# Shaping a minibinder against a DUF3368 domain

A surface that mixes oily and charged side chains makes competing demands on a binder. Nonpolar groups need close-fitting partners that exclude water, while charged groups must stay wet or meet an opposite charge. The site considered here, on a DUF3368 domain-containing protein from Spirochaetota, posed this problem: its leucines, isoleucines and aromatic rings lay among lysines, arginines and acidic residues.

Target sequence: MIIIADSSPLIALAILDQLQLLTHYFDNVFIPYAVYEEVCSDDKPHYKKLKIFLTEKVVDVKNKYMVIALNERIDMGESQAITLALESNADFILLDDLKARKTAIRYGLKVIGSLGILLSAKKEGKIKSLSDVIQILMKNNIRLSDKIISDVLKEAGEID

Starting binder sequence: NLKKAYTLLEAIYRLYLLRYKSRNDDDDGDDDDDDDDEYDFIMGANAKELEEEFEELKEEIEKQ

The two are predicted to dock like this:
């Protein structure tokens, strides 16, 4: 399976030291150059582990006009990621932002969020406590609604 | 490994289903109803497609 990744979910997995979950589930993980710049610049937190993980995973986007059209509504990283997913016939795209997720779905892409990867890892026993994982993400300024947290924890079997 | 693929697709399906129902029940003041109706329809179809995929994987696992 092939997945194209956006910046926000990569940062979330880097915070958790769980980037290897992507290579556990997917044979190929690719990113566009805009995503690489957003997460691997020397002034970014976790850039060293992200540079190591993203070595040889950057793929240039060919359809520059689609990127420009998408960038009117969503950011550059998301615009390149959606365009790359379409060009490469990716099985999934990894996106957390609601507007970007809606856009990808409208183009016929299957979308996975950070919490989907983590929920699956919890169900496989690779994560002991999804509640603890969510606390770490919020402590690191990743915003999650109370509704999403409750729903994910119920699916994980950690709350009633 | 078919089991990890099943677990992933089932987890995504569950989250799609929850977000689809939550969006239908909670109008957050975004007044563009036609876009929300199209989104809800597509999410419902995508959730059904995911269900078909992981049910096929489940059957293959049970044959092993």
């Amino acid at each position: 399976m092939i997945i194209i990744a956006d910046s926000s979910p990569l940062i979330a997995l880097a915070i958790l030291d769980q980037l290897q979950l992507l290579t556990h589930y997917f044979d190929n993980v690719f990113i566009p150059y805009a995503v690489y710049e957003e997460v691997c610049s020397d002034d970014k937190p976790h850039y060293k582990k992200l540079k190591i993980f993203l070595t040889e995973k950057v793929v240039d986007v060919k359809n520059k006009y689609m990127v420009i059209a998408l960038n009117e509504r969503i950011d550059m990283g998301e615009s390149q990621a959606i365009t790359l997913a379409l060009e490469s016939n990716a099985d999934f795209i990894l996106l957390d932002d609601l507007k970007a997720r809606k856009t990808a779905i409208r183009y016929g892409l299957k979308v996975i969020g950070s919490l989907g990867i983590l929920l699956s890892a919890k169900k496989e026993g690779k994560i002991k406590s999804l509640s603890d994982v969510i606390q770490i993400l919020m402590k690191n300024n990743i915003r999650l609604s109370d509704k999403i947290i409750s729903d994910v924890l119920k699916e994980a079997g950690e709350i009633d | 490994n078919l089991k990890k693929a099943y677990t992933l697709l089932e987890a995504i399906y569950r989250l799609y289903l929850l977000r689809y129902k939550s969006r239908n029940d909670d109008d957050d003041g975004d007044d563009d109803d036609d876009d929300d109706d199209e989104y809800d329809f597509i999410m419902g179809a995508n959730a059904k497609e995911l269900e078909e995929e992981f049910e096929e994987l489940k059957e293959e696992i049970e044959k092993q």

The 64-residue binder had two helices joined by an aspartate-rich loop. Its first helix lay against target residues Y25, F26, I112, L119 and S120 and reached toward D151 and E155. Its second helix covered target I105, K110 and F92.

All structures were computed, and the effect of each substitution was inferred from a prediction of the interface, with nothing measured. Each trial was made on, and compared with, the best design so far, called the baseline. Substituted positions always refer to the binder.

## The face of the first helix

Trial 1 changed L to Y at position 8, E to L at position 10, L to V at position 15 and Y to F at position 16. Together these were expected to reduce affinity greatly, and no reliable binding arrangement emerged. In the baseline, binder L8 nestled against target Y25, F26 and S120, and binder L15 against target L119. Binder E10 formed a salt bridge with target K123, and binder Y16 hydrogen-bonded to the backbone of target V111. The variant altered both nonpolar shapes and removed the charge and hydroxyl behind those polar interactions, so no single cause could be identified.

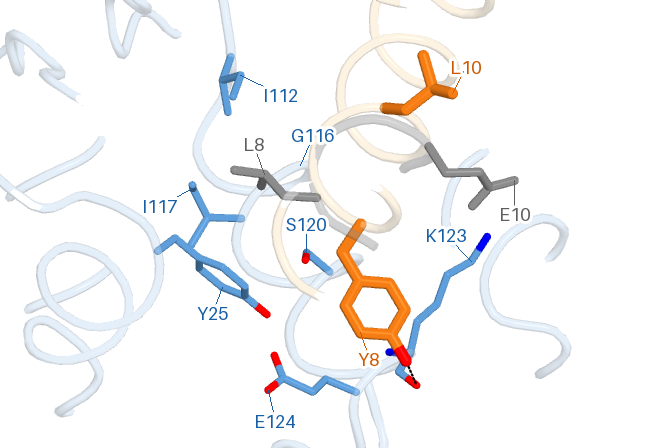
L to Y at position 8 and E to L at position 10 near target Y25, S120 and K123, with old side chains gray, new ones orange and target residues blue. Each close-up shows one of several predicted models, with close polar atoms joined by dashes; a bond that most other predictions lack is treated as absent in the text.

Trial 2 changed only L to I at position 8, which was expected to reduce affinity. The isoleucine kept target Y25 and S120 and reached I112 and I117, but left F26. Far away, binder loop residue D36 lost its salt bridge with target K102. Isoleucine has the same atoms as leucine but branches closer to the backbone, and that shape may have fitted less well in this design. Leucine stayed.

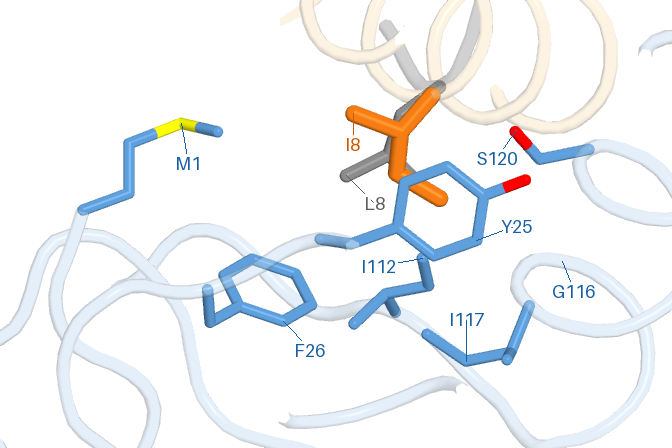
L to I at position 8 among target Y25, F26, I112, I117 and S120.

In trial 3, T became I at position 7, L became R at position 18 and D became E at position 31. The combination was expected to enhance affinity, and it became the baseline. Binder I7 met the same target residues as the threonine had, S120, K123 and E124, perhaps offering a better partner for the hydrocarbon stems of the latter pair. Binder R18 kept the packing on target D151 and E155 and added a salt bridge to E155, although it also approached the positive K154. Loop position 31 made no lasting contact. The helix substitutions were thus the likelier contributors, but their shares were unknown.

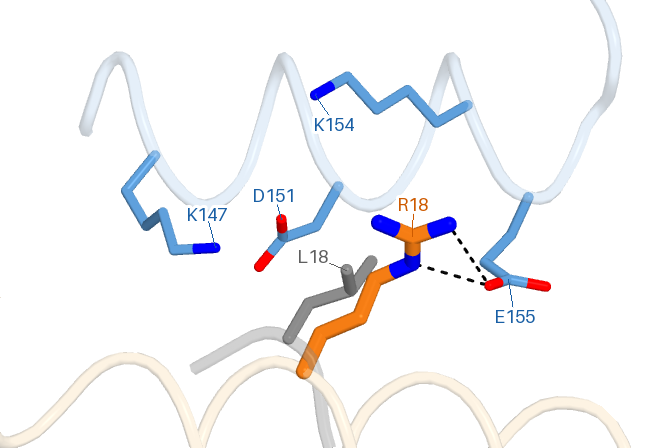
L to R at position 18 beside target D151, K154 and E155.

Trial 4 combined I to T at position 12, Y to S at position 16, D to P at position 27 and D to E at position 35. Affinity was expected to fall, so none was kept. The smaller, polar T12 still touched target I112 but no longer G116. Serine at position 16 lost the packing and hydrogen bond with target V111 and only grazed R101: it had a hydroxyl, but lacked the ring that had carried one across the gap. In the loop, position 35 gave up a salt bridge with target R106, while position 27 stayed clear of the target. The binder's E10 also lost its pairing with target K123.

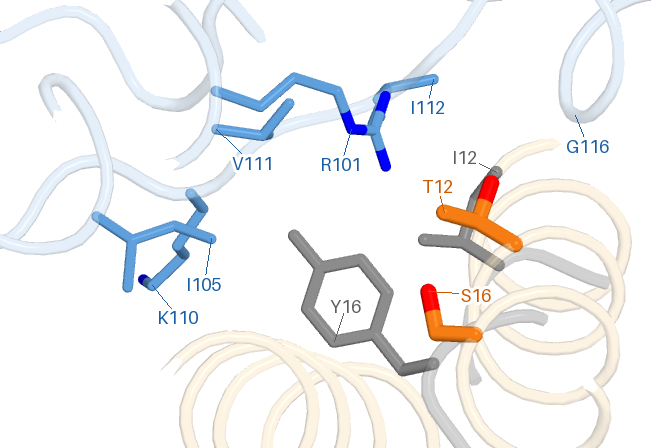
I to T at position 12 and Y to S at position 16 near target R101, V111, I112 and G116.

## The second helix and the neighboring surfaces

Trial 5 changed N to L at position 46, in the second helix. This single substitution was expected to enhance affinity and was carried forward. The asparagine had rested against target K110, whereas the leucine settled on I105 and G108. Binder E53 also gained a salt bridge with K110. Glycine has no side chain, so it leaves room for a neighbor to approach, and leucine plausibly covered this spot and the adjacent isoleucine better than a polar amide could.

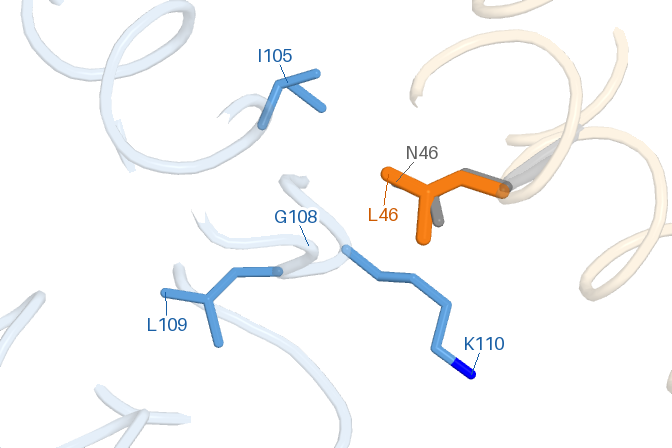
N to L at position 46 by target I105, G108, L109 and K110.

Trial 6 introduced K to R at position 4, L to M at position 46, E to D at position 49 and E to K at position 53. Predicted affinity was essentially unchanged, and the baseline stood. Binder R4 added a hydrogen bond to target H24, and the flexible M46 extended its contacts to target L109 and K110. Binder D49 preserved the salt bridge with K110, but K53 turned an attraction to that lysine into a meeting of like charges. Gains and losses may have cancelled, or each may have been small.

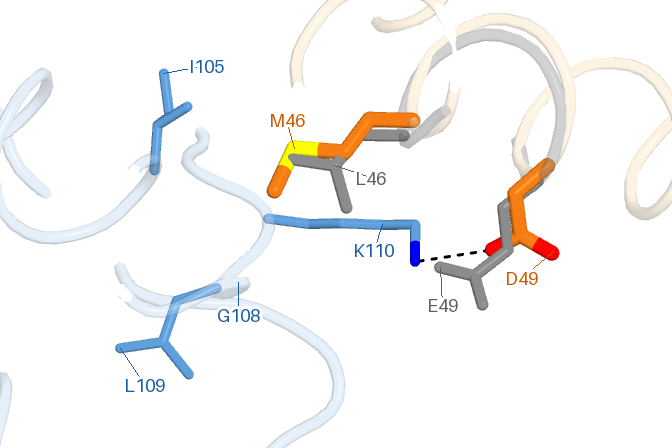
L to M at position 46 and E to D at position 49 near target I105, G108, L109 and K110.

Trial 7 tried L to I at position 8 on the updated baseline. It was expected to reduce affinity and was dropped. This time the isoleucine kept target Y25 and F26 and touched I112, but lost both the packing and the backbone hydrogen bond with S120. Binder I7 also left target K123, and binder I12 left target G116, suggesting that the first helix sat a little differently.

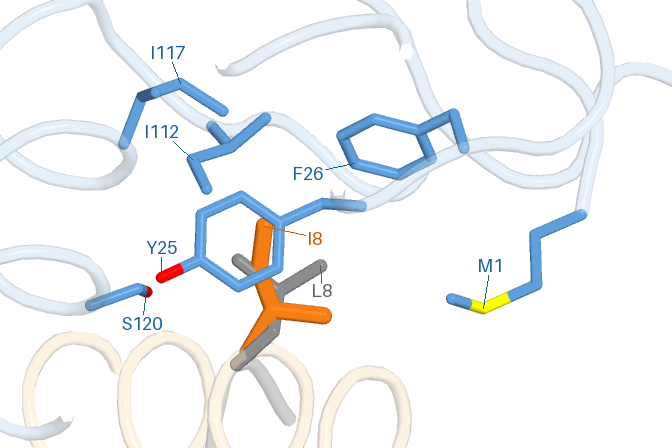
L to I at position 8 with target Y25, F26, I112 and S120.

In trial 8, I became V at position 12, I became Y at position 42 and E became D at position 49. Lower affinity was expected, and the baseline was retained. Binder V12 touched target F92 and I112 but, like the earlier threonine, missed G116. The larger Y42 found no partners beyond target I105 and R106, and the shorter D49 lost the salt bridge with target K110. Because D49 had also appeared in the neutral trial 6, positions 12 and 42 were reasonable suspects, though neither was changed alone here.

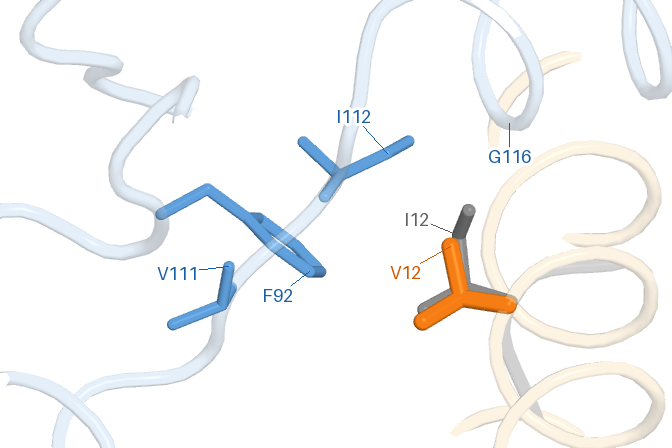
I to V at position 12 near target F92, I112 and G116.

Trial 9 changed D to E at position 35 and was expected to leave affinity about the same. The aspartate had paired with target K102 in this baseline, while the glutamate only brushed R106. Salt bridges made by a mobile, water-exposed loop often contribute little, which could explain why losing this one hardly mattered. The substitution was not adopted.

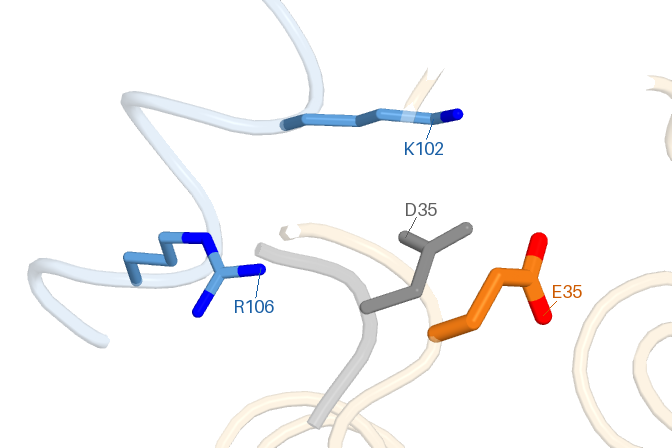
D to E at position 35 near target K102 and R106.

Trial 10 changed I to M at position 42. No appreciable change in affinity was expected, so the baseline remained. Methionine kept the contact with target I105 but not with R106, suggesting that either nonpolar side chain could cover I105 adequately.

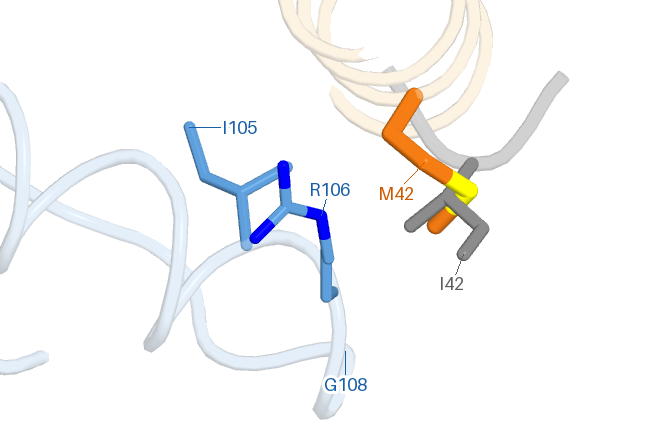
I to M at position 42 beside target I105 and R106.

## Contacts across both helices

Trial 11 combined I to R at position 7, R to T at position 18 and L to Q at position 46. A large reduction in affinity was expected, with no dependable model of the complex, and the variant was discarded. Judging from the baseline, R7 would have brought positive charge beside target K123, and T18 could not have formed the salt bridge to target E155. Binder Q46 would have put a polar amide where leucine had covered target I105 and G108. Any or all of these could have contributed.

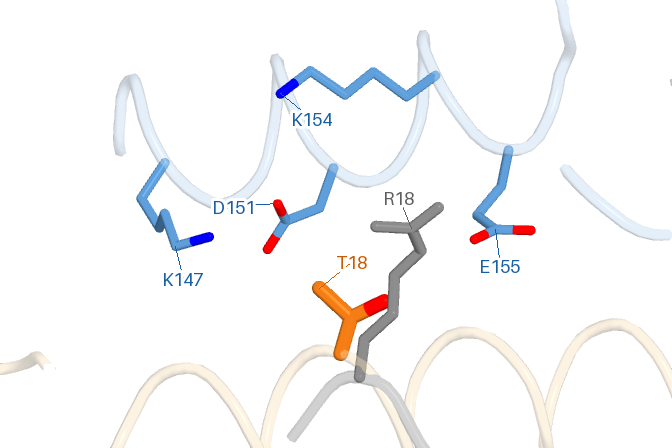
R to T at position 18 near target D151, K154 and E155.

Trial 12 changed L to Y at position 9, I to M at position 42, M to L at position 43 and E to K at position 51. This set was expected to enhance affinity, and all of it entered the baseline. Binder Y9 kept the contact with target F92 and also reached M1. Binder M42 and L43 retained their predecessors' partners around target I105, while binder L46 gained target L109. Position 51 had no lasting contact. Since M42 alone had been neutral, the broader tyrosine ring or a joint repacking of the second helix offered plausible explanations.

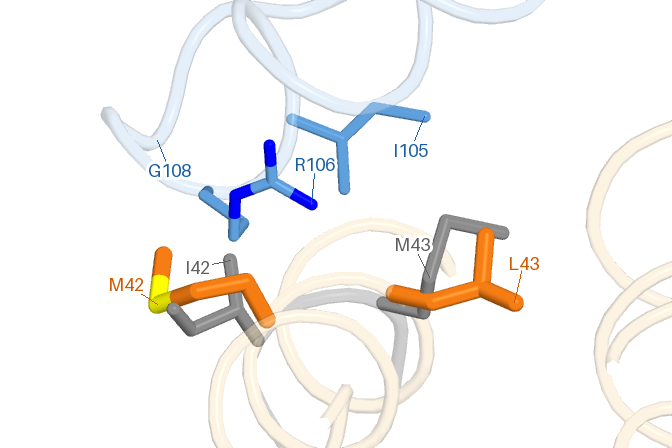
I to M at position 42 and M to L at position 43 by target I105, R106 and G108.

Trial 13 changed Y to P at position 16. Affinity was expected to drop sharply, and the binder could no longer be placed with confidence. Proline removed the ring and hydroxyl that had engaged target V111. It also lacks the backbone NH needed to continue a helix, so the loss could have reflected distortion of the first helix as well as the missing contacts. Tyrosine was retained.

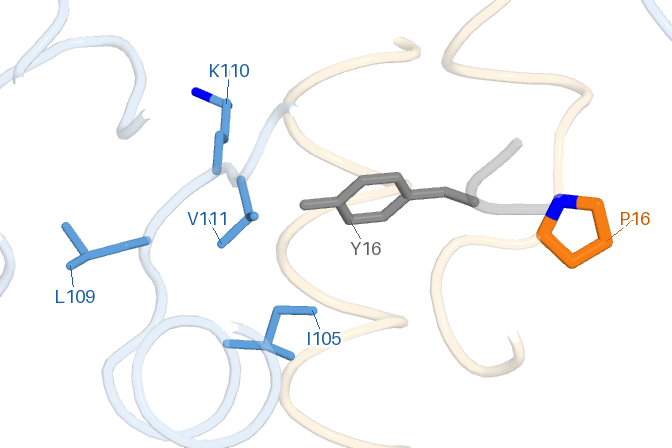
Y to P at position 16, laid onto the earlier design's pose, near target I105, K110 and V111.

In trial 14, R became Y at position 18, S became A at position 22, D became E at position 26 and D became T at position 32. These substitutions were expected to reduce affinity and were set aside. Binder Y18 still lay against target D151 and E155 but could not form a salt bridge. Binder A22 lacked the hydroxyl with which serine had hydrogen-bonded to target K147. Neither loop position engaged the target, so the lost polar interactions at the end of the first helix were the likelier cause.

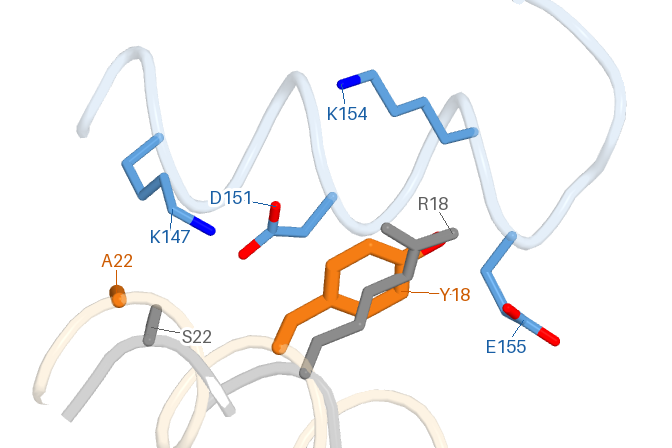
R to Y at position 18 and S to A at position 22 near target K147, D151 and E155.

## The first helix and the adjoining loop

Trial 15 returned to L to I at position 8, now beside binder Y9. Affinity was expected to stay about level, and leucine was kept. The isoleucine touched target Y25, F26 and F92 but lost the backbone hydrogen bond to S120. Elsewhere, binder A5 gained target M1, while binder I7 left target K123. The cost seen in trials 2 and 7 therefore appeared to depend on the surrounding sequence, although the contacts did not clearly show why.

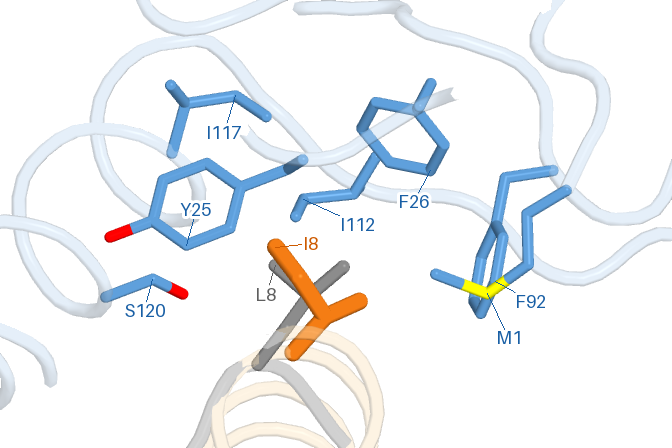
L to I at position 8 among target Y25, F26, F92 and S120.

Trial 16 introduced I to T at position 7, Y to L at position 16 and L to A at position 50. The expected result was reduced affinity, leaving the baseline in place. Binder T7 hydrogen-bonded to target S120 but no longer packed on K123. Binder L16 lost hold of target V111, and the small A50 reached neither F92 nor K110 of the target. The new hydrogen bonding apparently did not compensate for contacts surrendered on both helices.

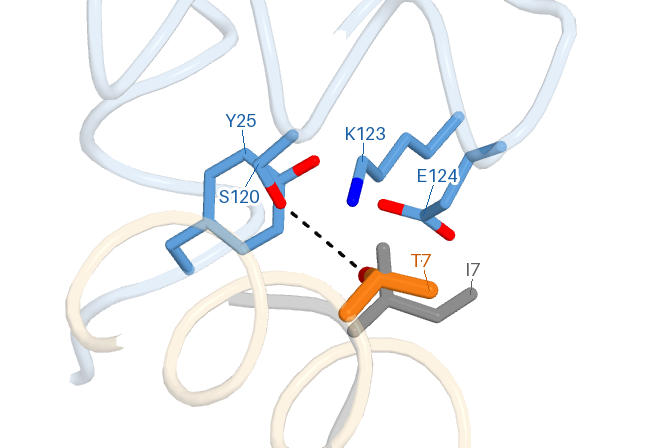
I to T at position 7 beside target S120, K123 and E124.

Trial 17 combined L to I at position 8, D to E at position 35 and A to K at position 45. It was expected to make little difference to affinity and was not carried forward. Binder I8 behaved as in trial 15, and K45 made no lasting contact. Binder E35 now formed salt bridges with target R73 and R106, yet no net benefit followed. As in trial 9, the pairing of this loop residue seemed to count for little.

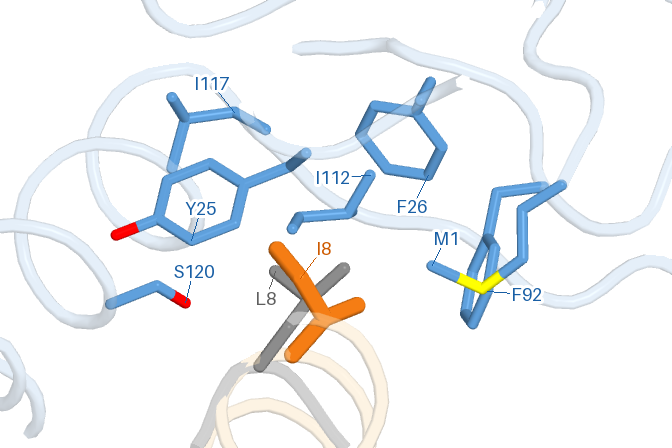
L to I at position 8 near target Y25, F26 and F92.

Trial 18 changed E to R at position 10, L to P at position 15, D to S at position 28 and L to N at position 43. Much weaker affinity was expected, and no trustworthy pose was found, so the variant was rejected. Binder L15 had rested on target L119, D151 and V152, and proline would probably have disturbed both that packing and the helix. Binder R10 would have faced target K123 with a like charge, and N43 would have set a polar group against target I105. Position 28 had made no steady contact. The individual costs could not be separated.

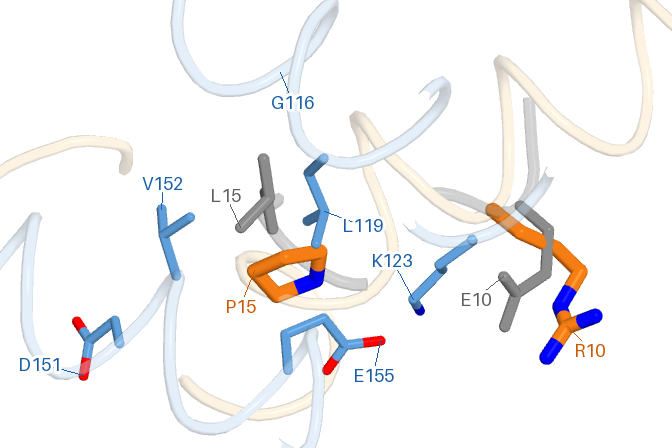
L to P at position 15 and E to R at position 10 near target L119, K123, V152 and E155.

Trial 19 changed I to P at position 7, L to R at position 15 and D to R at position 34. These were expected to reduce affinity severely, and the baseline stood. Binder P7 kept target S120 and E124 but lost K123, and may have strained the helix. Binder R15 abandoned target L119, D151 and V152 and lay near the positively charged R101. Loop position 34 stayed off the target. Arginine had accompanied a predicted gain at position 18, but at position 15 it displaced a leucine from a largely nonpolar seat.

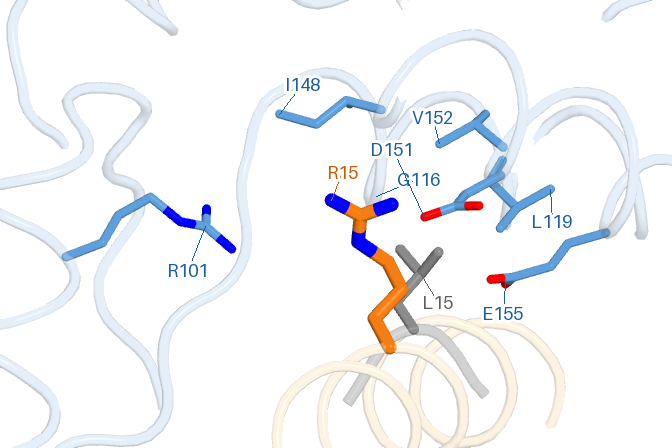
L to R at position 15 among target R101, L119, D151 and V152.

## The complete interface

The best design overall was the baseline set in trial 12. It carried I7, R18 and E31 from trial 3, L46 from trial 5, and Y9, M42, L43 and K51 from trial 12. Its interface was modelled with confidence, and its expected affinity was far greater than that of the starting design.

Final binder sequence: NLKKAYILYEAIYRLYLRRYKSRNDDDDGDEDDDDDDEYDFMLGALAKELKEEFEELKEEIEKQ

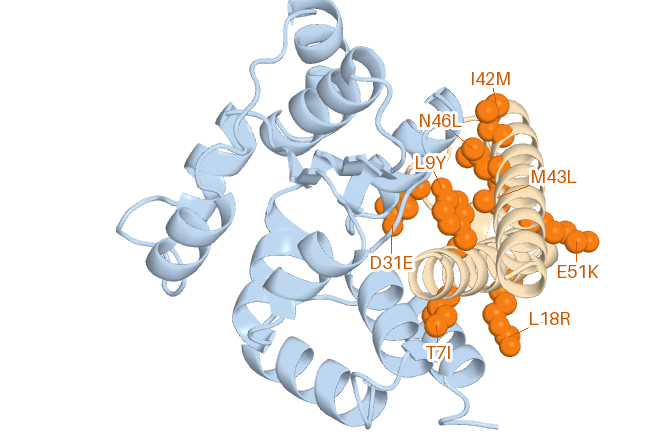
The final complex, with the target pale blue, the binder pale orange and the side chains that differ from the start as orange spheres.

The predictions favored an unbroken first helix with a nonpolar face: isoleucine at position 7 against target K123 and E124, leucine at 8 against Y25 and F26, isoleucine at 12 against I112, and leucine at 15 against L119 and V152. Isoleucine at position 8 was at best neutral. Tyrosine suited position 9, by target M1 and F92, and position 16, where it could reach the backbone of target V111. Around this face, the favored design paired binder E10 with target K123, binder R18 with target E155 and binder S22 with target K147.

On the second helix, the clearest single preference was leucine over asparagine at position 46, covering target I105 and G108. Nonpolar residues at positions 42 and 43 also covered target I105, while binder L50 lay on target F92 and binder E49 paired with target K110. Salt bridges from loop position 35 appeared dispensable.

The predictions argued against proline in the first helix, smaller side chains at positions 12, 16 and 50, polar or charged replacements at positions 15, 43 and 46, and positive charge facing target K123. Most of that evidence came from combined substitutions, so it supported the overall pattern more firmly than any one residue choice.